The surface that the binder covers on the S-adenosyl-l-methionine-dependent methyltransferase from Desulfoluna is almost entirely helical, with aromatic and aliphatic side chains interspersed among polar and charged ones. The binder is a nanobody, which meets this surface with all three complementarity-determining regions (CDRs).

Target sequence: MHEQNQTTIDVCTSLFWHLSDKGLGPSEVNRLVKDVFCILQDGGTFTVGFINHQLNSMGWTGHIIDEDAIELVLTILKNEFDYSISTHTVH

Starting nanobody: QVQLVESGGGLVQAGGSLRLSCTASGYTVSDNPNAWYRQAPGKERELVAAIYASGKTGYADSVKGRFTISRDNTKNTVSLQMDSLKPEDTAVYYCNALILNRPDFDFYEFWGQGTQVTVSS

The two are predicted to dock like this:
């Protein structure tokens, strides 16, 4: 296993544990991460408020994801899916 | 199929030590994160110690300096060395594995049956 693969698994693990600590089970974490991927796919500047508003329109309630979790998702997108790093900003 | 089997629990005097072991099958402990959780009666389950795929470790504040998580890749086991035990450490301890399906980014979480640790004063 390459060191980069272990680093990526560590980031995914941190994201899981961060979301799990807020009360989400594995199935909710799996859905949330994919929904956030969809919101962030096109790039651009995003606020935490915008992301949560978009999540609410997809069926989530309340303030589900914070800046720390979003930064972990962006790291995963960059490392695993060739996501452009020039197109993200979270406030 | 993933299986986690804990052992090493029991009754111990305050100030004593125990070593918990978790034997894993169906995955490789060196490739995946593992954790120990505990649950005392009437309390929520809490993360006690974790080991990342990279080998990096983390601990709950209540156990730092007293507990050590480690893994043995040749035996495919994860262990929790518990020193300087206190009555407050009394709980059922659970081994946990987190497995990521990389193509779909699906997390699968697996739990052992739990092992009782009782620390008497």
């Amino acid at each position: 296993m390459h060191e980069q693969n272990q680093t990526t698994i560590d980031v995914c693990t941190s994201l899981f544990w961060h979301l799990s600590d807020k009360g989400l089970g594995p199935s909710e974490v799996n859905r949330l991460v994919k929904d956030v991927f969809c919101i962030l796919q096109d790039g651009g500047t995003f606020t935490v408020g915008f992301i949560n508003h978009q999540l609410n329109s997809m069926g989530w309630t309340g303030h589900i994801i914070d800046e720390d979790a979003i930064e972990l998702v962006l790291t995963i997108l960059k490392n695993e899916f060739d996501y452009s790093i020039s197109t993200h900003t979270v406030h | 199929q993933v299986q986690l089997v804990e052992s090493g629990g029991g009754l111990v005097q305050a100030g004593g030590s125990l070593r918990l072991s978790c034997t894993a099958s169906g995955y490789t402990v060196s490739d995946n994160p593992n954790a120990w959780y505990r649950q005392a009666p009437g309390k929520e389950r809490e993360l006690v110690a974790a080991i990342y795929a990279s080998g990096k470790t983390g601990y709950a504040d209540s156990v730092k300096g007293r507990f050590t998580i480690s893994r043995d890749n040749t035996k495919n086991t994860v262990s929790l060395q518990m020193d300087s035990l206190k009555p407050e450490d009394t709980a059922v301890y659970y081994c946990n594995a987190l497995i990521l399906n990389r193509p779909d980014f699906d997390f699968y979480e697996f739990w052992g049956q739990g092992t009782q640790v009782t620390v008497s004063s």

Numbering is sequential along each chain and follows no antibody scheme. Initially, CDR1 and CDR2 cover target residues I9, D10, T13, S14 and W17, while CDR3 extends from the target's C12 and F16 to its N30, K34, F37, E80 and F81. All structures and binding effects are computed, not measured. Each round changes the template, meaning the best nanobody so far.

## Round 1: positions 33, 52, 98 and 106

Changing P to Y at position 33, Y to R at 52, L to Y at 98 and D to N at 106 seems highly unfavorable to predicted binding. In the template, P33, Y52 and L98 all lie against target T13. Crowding there is plausible, but the variant cannot be placed reliably on the target, so its contacts are unknown.

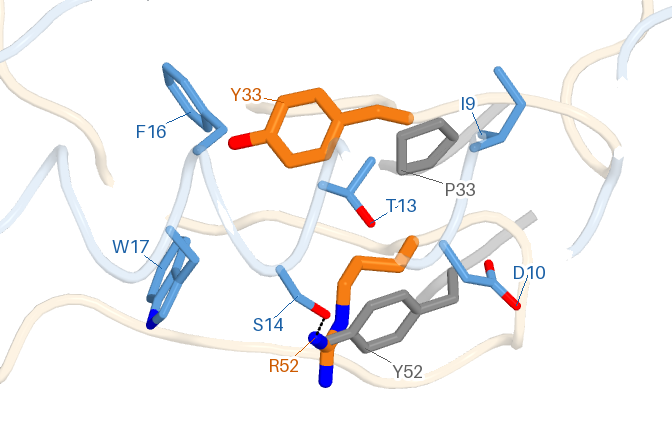
Y to R at 52 and P to Y at 33 near target T13 and W17, with old side chains gray, new ones orange and target residues blue. In every panel, a dashed line is a polar contact in that particular model; only those that persist from model to model count as bonds in the text.

## Round 2: positions 98, 106 and 107

The predicted affinity conferred by L to F at position 98, D to P at 106 and F to S at 107 trails the template's by far. No dependable binding geometry emerges. Serine probably cannot replace the binder's F107 ring against target C12, F16 and V29, and proline cannot keep the salt bridge to target K34.

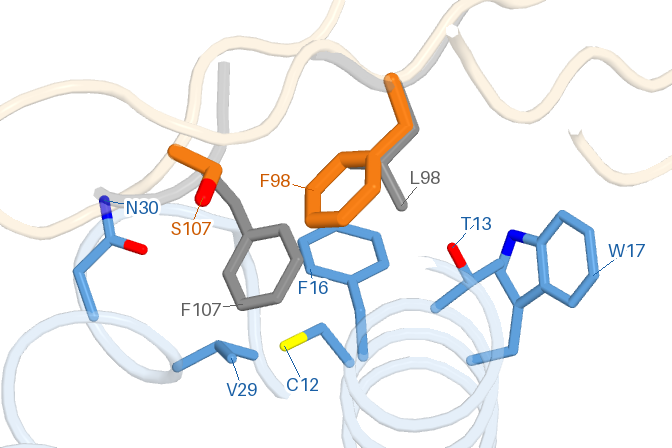
F to S at 107 and L to F at 98, overlaid on the template's pose near target C12, F16 and V29.

## Round 3: position 105

With F to Y at position 105, predicted affinity stays about level, and the template is kept. The tyrosine retains packing against target C12, E80 and F81 and adds a hydrogen bond to E80, but leaves target F37 and I76. The polar gain may offset the hydrophobic loss.

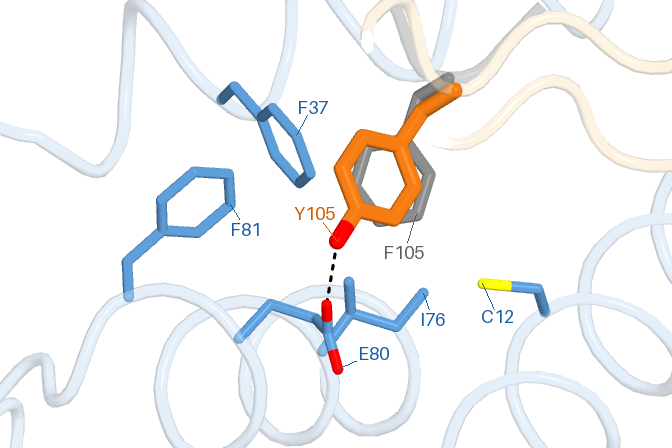
F to Y at 105 among target C12, F37, I76, E80 and F81.

## Round 4: positions 33, 52, 53 and 106

The variant with P to G at position 33, Y to F at 52, A to R at 53 and D to I at 106 is predicted to bind far worse than the template. Its placement is uncertain, but it lacks both the hydroxyl that bonds to target S14 and the carboxylate that pairs with target K34.

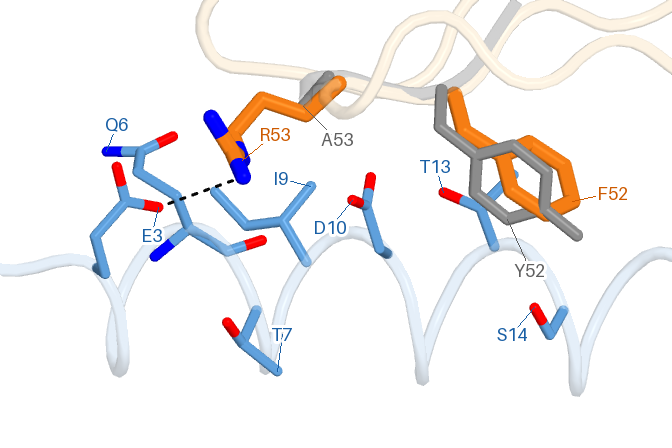
Y to F at 52 and A to R at 53 beside target I9, D10 and S14.

## Round 5: positions 33, 52, 104 and 105

Relative to the template, P to Y at position 33, Y to F at 52, D to Y at 104 and F to M at 105 make the modelled interaction much weaker. The changes affect residues facing both target W17 and the target's hydrophobic patch around F37. Without a trustworthy structure, the cause remains unresolved.

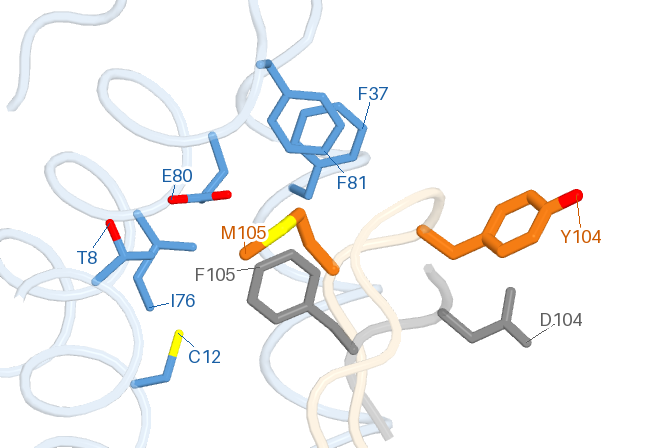
F to M at 105 and D to Y at 104 near target F37, I76 and F81.

## Round 6: positions 35, 51, 105 and 106

Change A to V at position 35, I to R at 51, F to I at 105 and D to A at 106, and the nanobody becomes a far weaker predicted binder, with no settled orientation. Binder A35 and I51 only graze target W17. Arginine at the normally inward-facing position 51 might disturb the fold, while alanine forfeits the salt bridge to target K34.

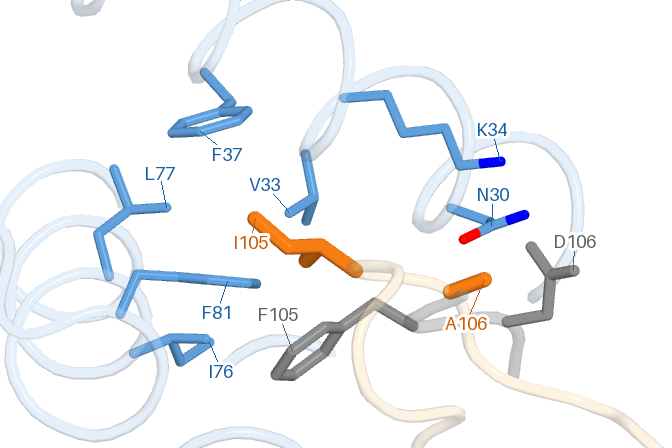
F to I at 105 and D to A at 106 near target N30, K34 and F37.

## Round 7: positions 52, 99, 103 and 106

Placed in the template, Y to F at position 52, I to L at 99, P to A at 103 and D to I at 106 appear strongly unfavorable to computed binding. Binder F52 keeps its packing but loses the hydrogen bond to target S14. Binder I106 rests against target K34 without a salt bridge and leaves target N30, while binder P33 loses target W17. Positions 99 and 103 make no persistent contact, so the missing polar bonds are plausible contributors.

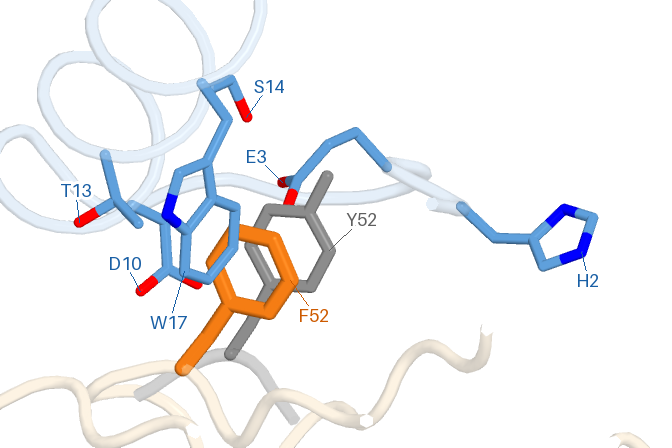
Y to F at 52 beside target D10, T13, S14 and W17.

## Round 8: positions 31, 34, 53 and 98

The affinity expected from D to L at position 31, N to D at 34, A to G at 53 and L to R at 98 falls far short of the template's. Binder D31 and N34 are marginal contacts, whereas L98 sits against target T13 and F16. Burying a charge there could be costly, although the complex is too uncertain to confirm this.

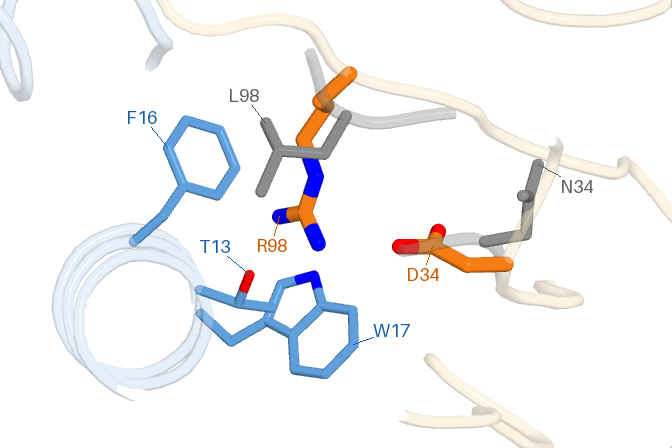
L to R at 98 and N to D at 34, overlaid on the template's pose near target T13, F16 and W17.

## Round 9: position 52

For the variant with Y to H at position 52, predicted affinity falls. Histidine still lies against target D10 and T13 and bonds to the D10 backbone, but gives up the S14 hydrogen bond and W17 packing. Although binder L47 now meets target W17, the longer reach of tyrosine appears to suit this helix better.

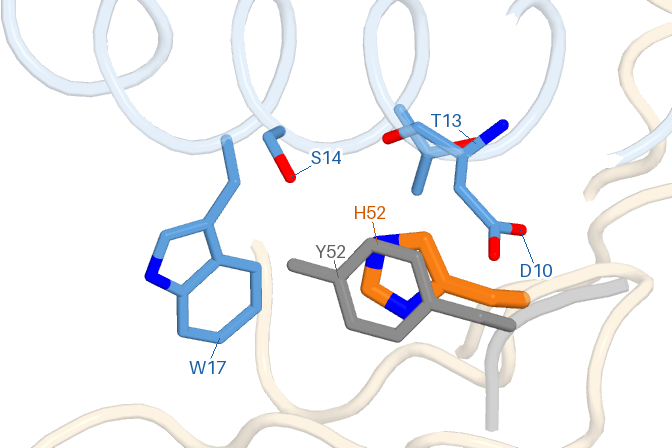
Y to H at 52 beside target D10, T13, S14 and W17.

## Round 10: positions 56, 106 and 109

Compared with the template, the variant with K to Y at position 56, D to T at 106 and E to M at 109 is judged worse in predicted binding. Binder T106 hydrogen-bonds to target K34 in place of the salt bridge, M109 preserves packing against target F16 and P26, and Y56 makes no lasting contact. Binder L98 loses target T13, while binder L47 gains target W17. These contacts single out no cause.

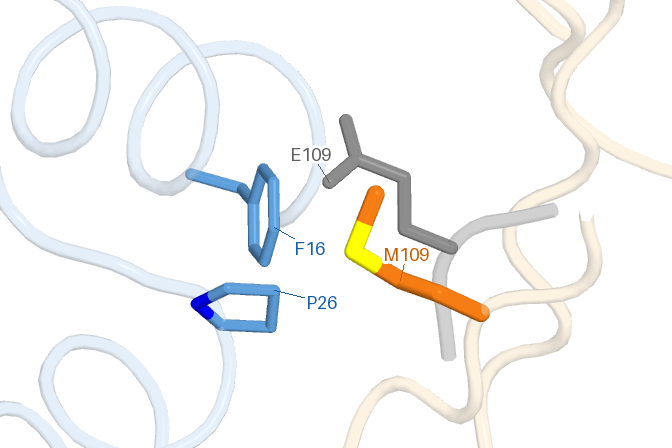
E to M at 109 beside target F16 and P26.

## Round 11: positions 53, 100, 104 and 105

Together, A to P at position 53, L to G at 100, D to Y at 104 and F to R at 105 make the computed interaction far weaker. No reliable complex results. Proline lacks a backbone NH and may break the bond to target D10, glycine removes a side chain covering target C12, and arginine brings charge to a largely hydrophobic patch.

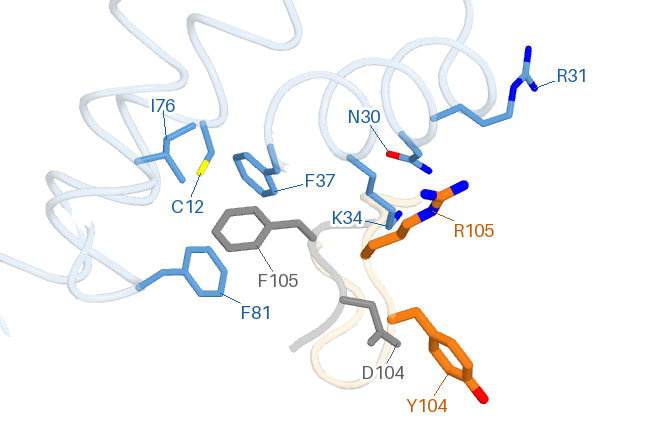
F to R at 105 and D to Y at 104, overlaid on the template's pose near target K34, F37 and F81.

## Round 12: positions 33, 53 and 102

Change P to A at position 33, A to Q at 53 and R to M at 102, and the nanobody ends up a stronger predicted binder. This variant becomes the template. Binder A33 preserves packing against target T13 and W17, and Q53 keeps the backbone bond to target D10 while reaching target Q6. Binder M102 lies against target E80, replacing a salt bridge, and binder E109 loses target P26. An exposed salt bridge may be worth less than the new packing, but no change is isolated.

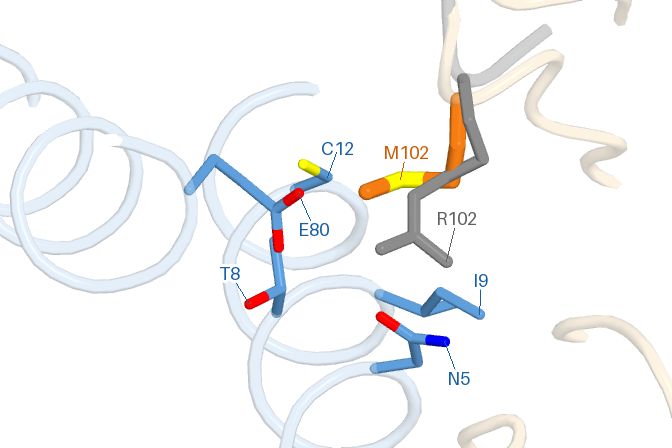
R to M at 102 near target T8, I9, C12 and E80.

## Round 13: position 106

In the new template, D to T at position 106 seems favorable to predicted binding and is carried forward. A hydrogen bond to target K34 replaces the salt bridge and the packing against target N30, and binder D104 loses its backbone bond to K34. The contacts do not explain the gain, though threonine may be cheaper to desolvate. The same change belongs to the losing set in round 10, so a combination can conceal a useful member.

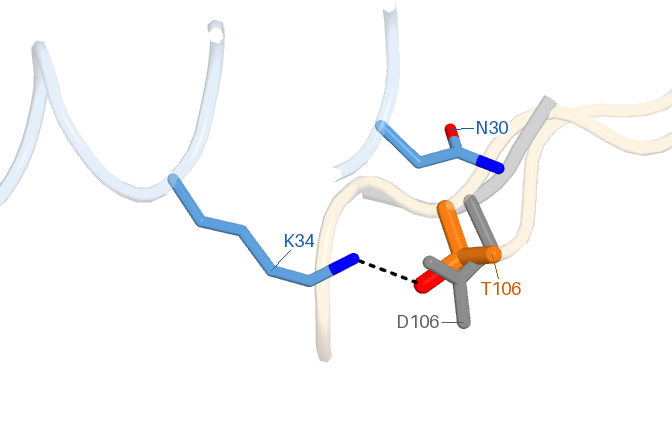
D to T at 106 beside target N30 and K34.

## Round 14: positions 56, 99, 103 and 105

The predicted affinity conferred by K to Y at position 56, I to L at 99, P to G at 103 and F to V at 105 exceeds the template's, and all four are adopted. Binder V105 retains only target F37 and F81, while binder M102 gains target C12 and G103 brushes target F81. Positions 56 and 99 still have no stable contact. A smaller side chain and a more flexible loop may let the methionine settle closer.

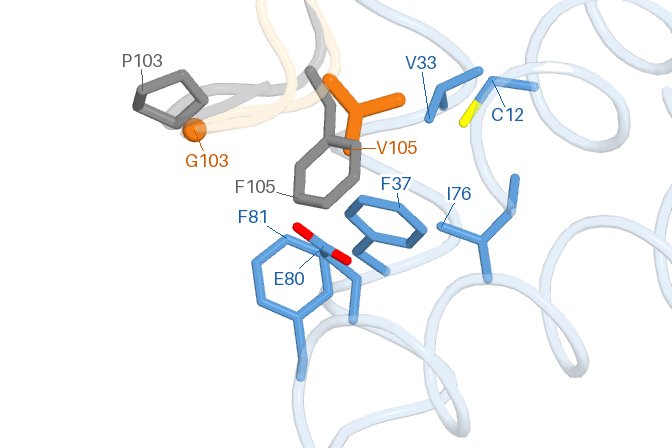
F to V at 105 and P to G at 103 near target C12, F37 and F81.

## Round 15: position 100

With L to G at position 100, predicted affinity falls sharply. Packing against target I9 and C12 disappears, the nanobody shifts, and its T106 loses the hydrogen bond to target K34. Since this change is made alone, it suggests that the leucine anchors CDR3.

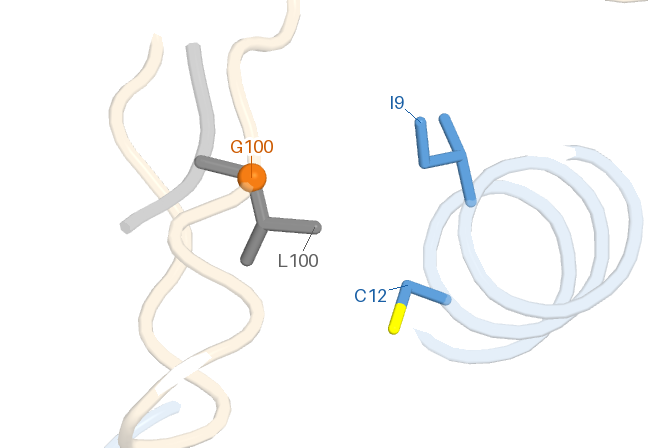
L to G at 100 beside target I9 and C12.

## Round 16: positions 54, 98, 104 and 107

The variant with S to D at position 54, L to Y at 98, D to N at 104 and F to W at 107 is computed to bind far worse than the template. Binder S54 hydrogen-bonds to target D10, which an aspartate would probably repel, and the larger rings may crowd target F16. No credible pose is available to check either inference.

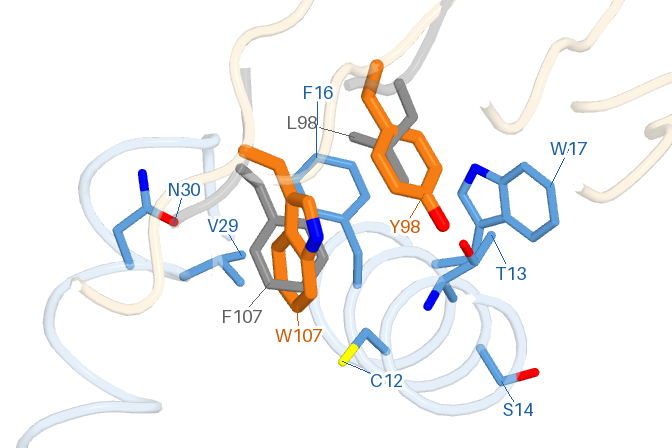
F to W at 107 and L to Y at 98, overlaid on the template's pose near target T13, F16 and V29.

## Round 17: positions 53, 102 and 109

Relative to the template, Q to H at position 53, M to R at 102 and E to L at 109 make the predicted interaction much weaker. Binder H53 and L109 reproduce their predecessors' contacts. Binder R102 restores the salt bridge to target E80 and still touches target I9, but loses methionine's packing against target T8 and C12. This hints that nonpolar coverage matters more here than charge pairing.

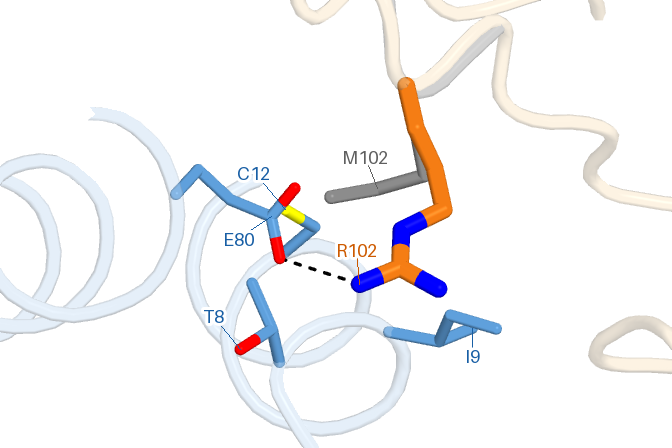
M to R at 102 near target T8, I9, C12 and E80.

## Round 18: position 35

Change A to I at position 35, and the nanobody ends up a weaker predicted binder. Isoleucine presses against target W17, which alanine scarcely reaches. The added contact does not explain the loss, although a branched side chain may strain the local fit.

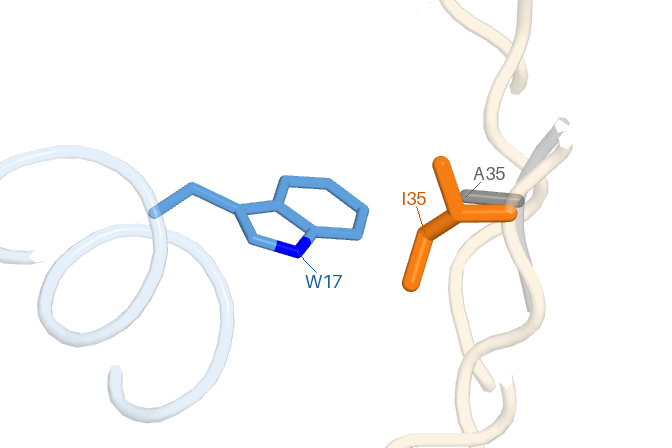
A to I at 35 beside target W17.

## The resulting interface

The best design is the round 14 variant, which also carries the changes of rounds 12 and 13. It has a confidently modelled interface and is predicted to bind far better than the starting nanobody.

Final sequence: QVQLVESGGGLVQAGGSLRLSCTASGYTVSDNANAWYRQAPGKERELVAAIYQSGYTGYADSVKGRFTISRDNTKNTVSLQMDSLKPEDTAVYYCNALLLNMGDVTFYEFWGQGTQVTVSS

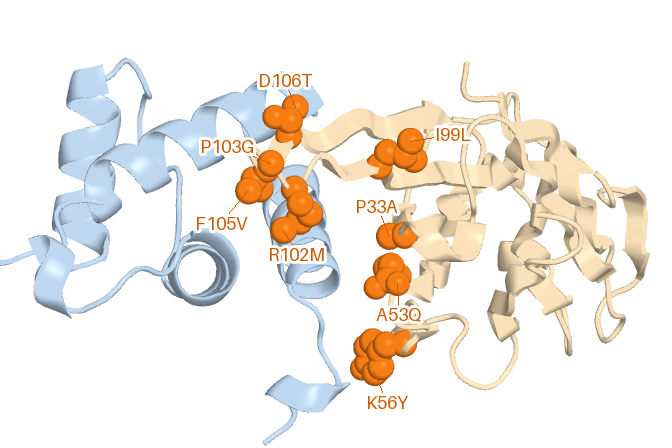
The final complex, with the target pale blue, the binder pale orange and side chains that differ from the start as orange spheres.

Along the target helix from I9 to W17, the predictions favor a binder with small residues at 33, 35 and 50 facing W17, and tyrosine at 52, whose ring packs while its hydroxyl bonds to target S14. Binder Q53 and S54 supply hydrogen bonds to target D10. In CDR3, they favor nonpolar coverage: L98 and F107 against target F16, L100 and M102 against target I9 and C12, and a hydrophobic residue at 105 against target F37 and F81, where valine suffices in the loop carrying G103. Neutral threonine is preferred to aspartate at 106, opposite target K34.

The predictions argue most directly against removing the binder's side chain at 100, replacing Y52 with histidine or enlarging A35 to isoleucine. Less certainly, because the evidence comes from combined changes, they discourage aromatic or charged residues at 98, arginine at 102 or 105, replacing F107, and placing an acidic residue opposite target D10.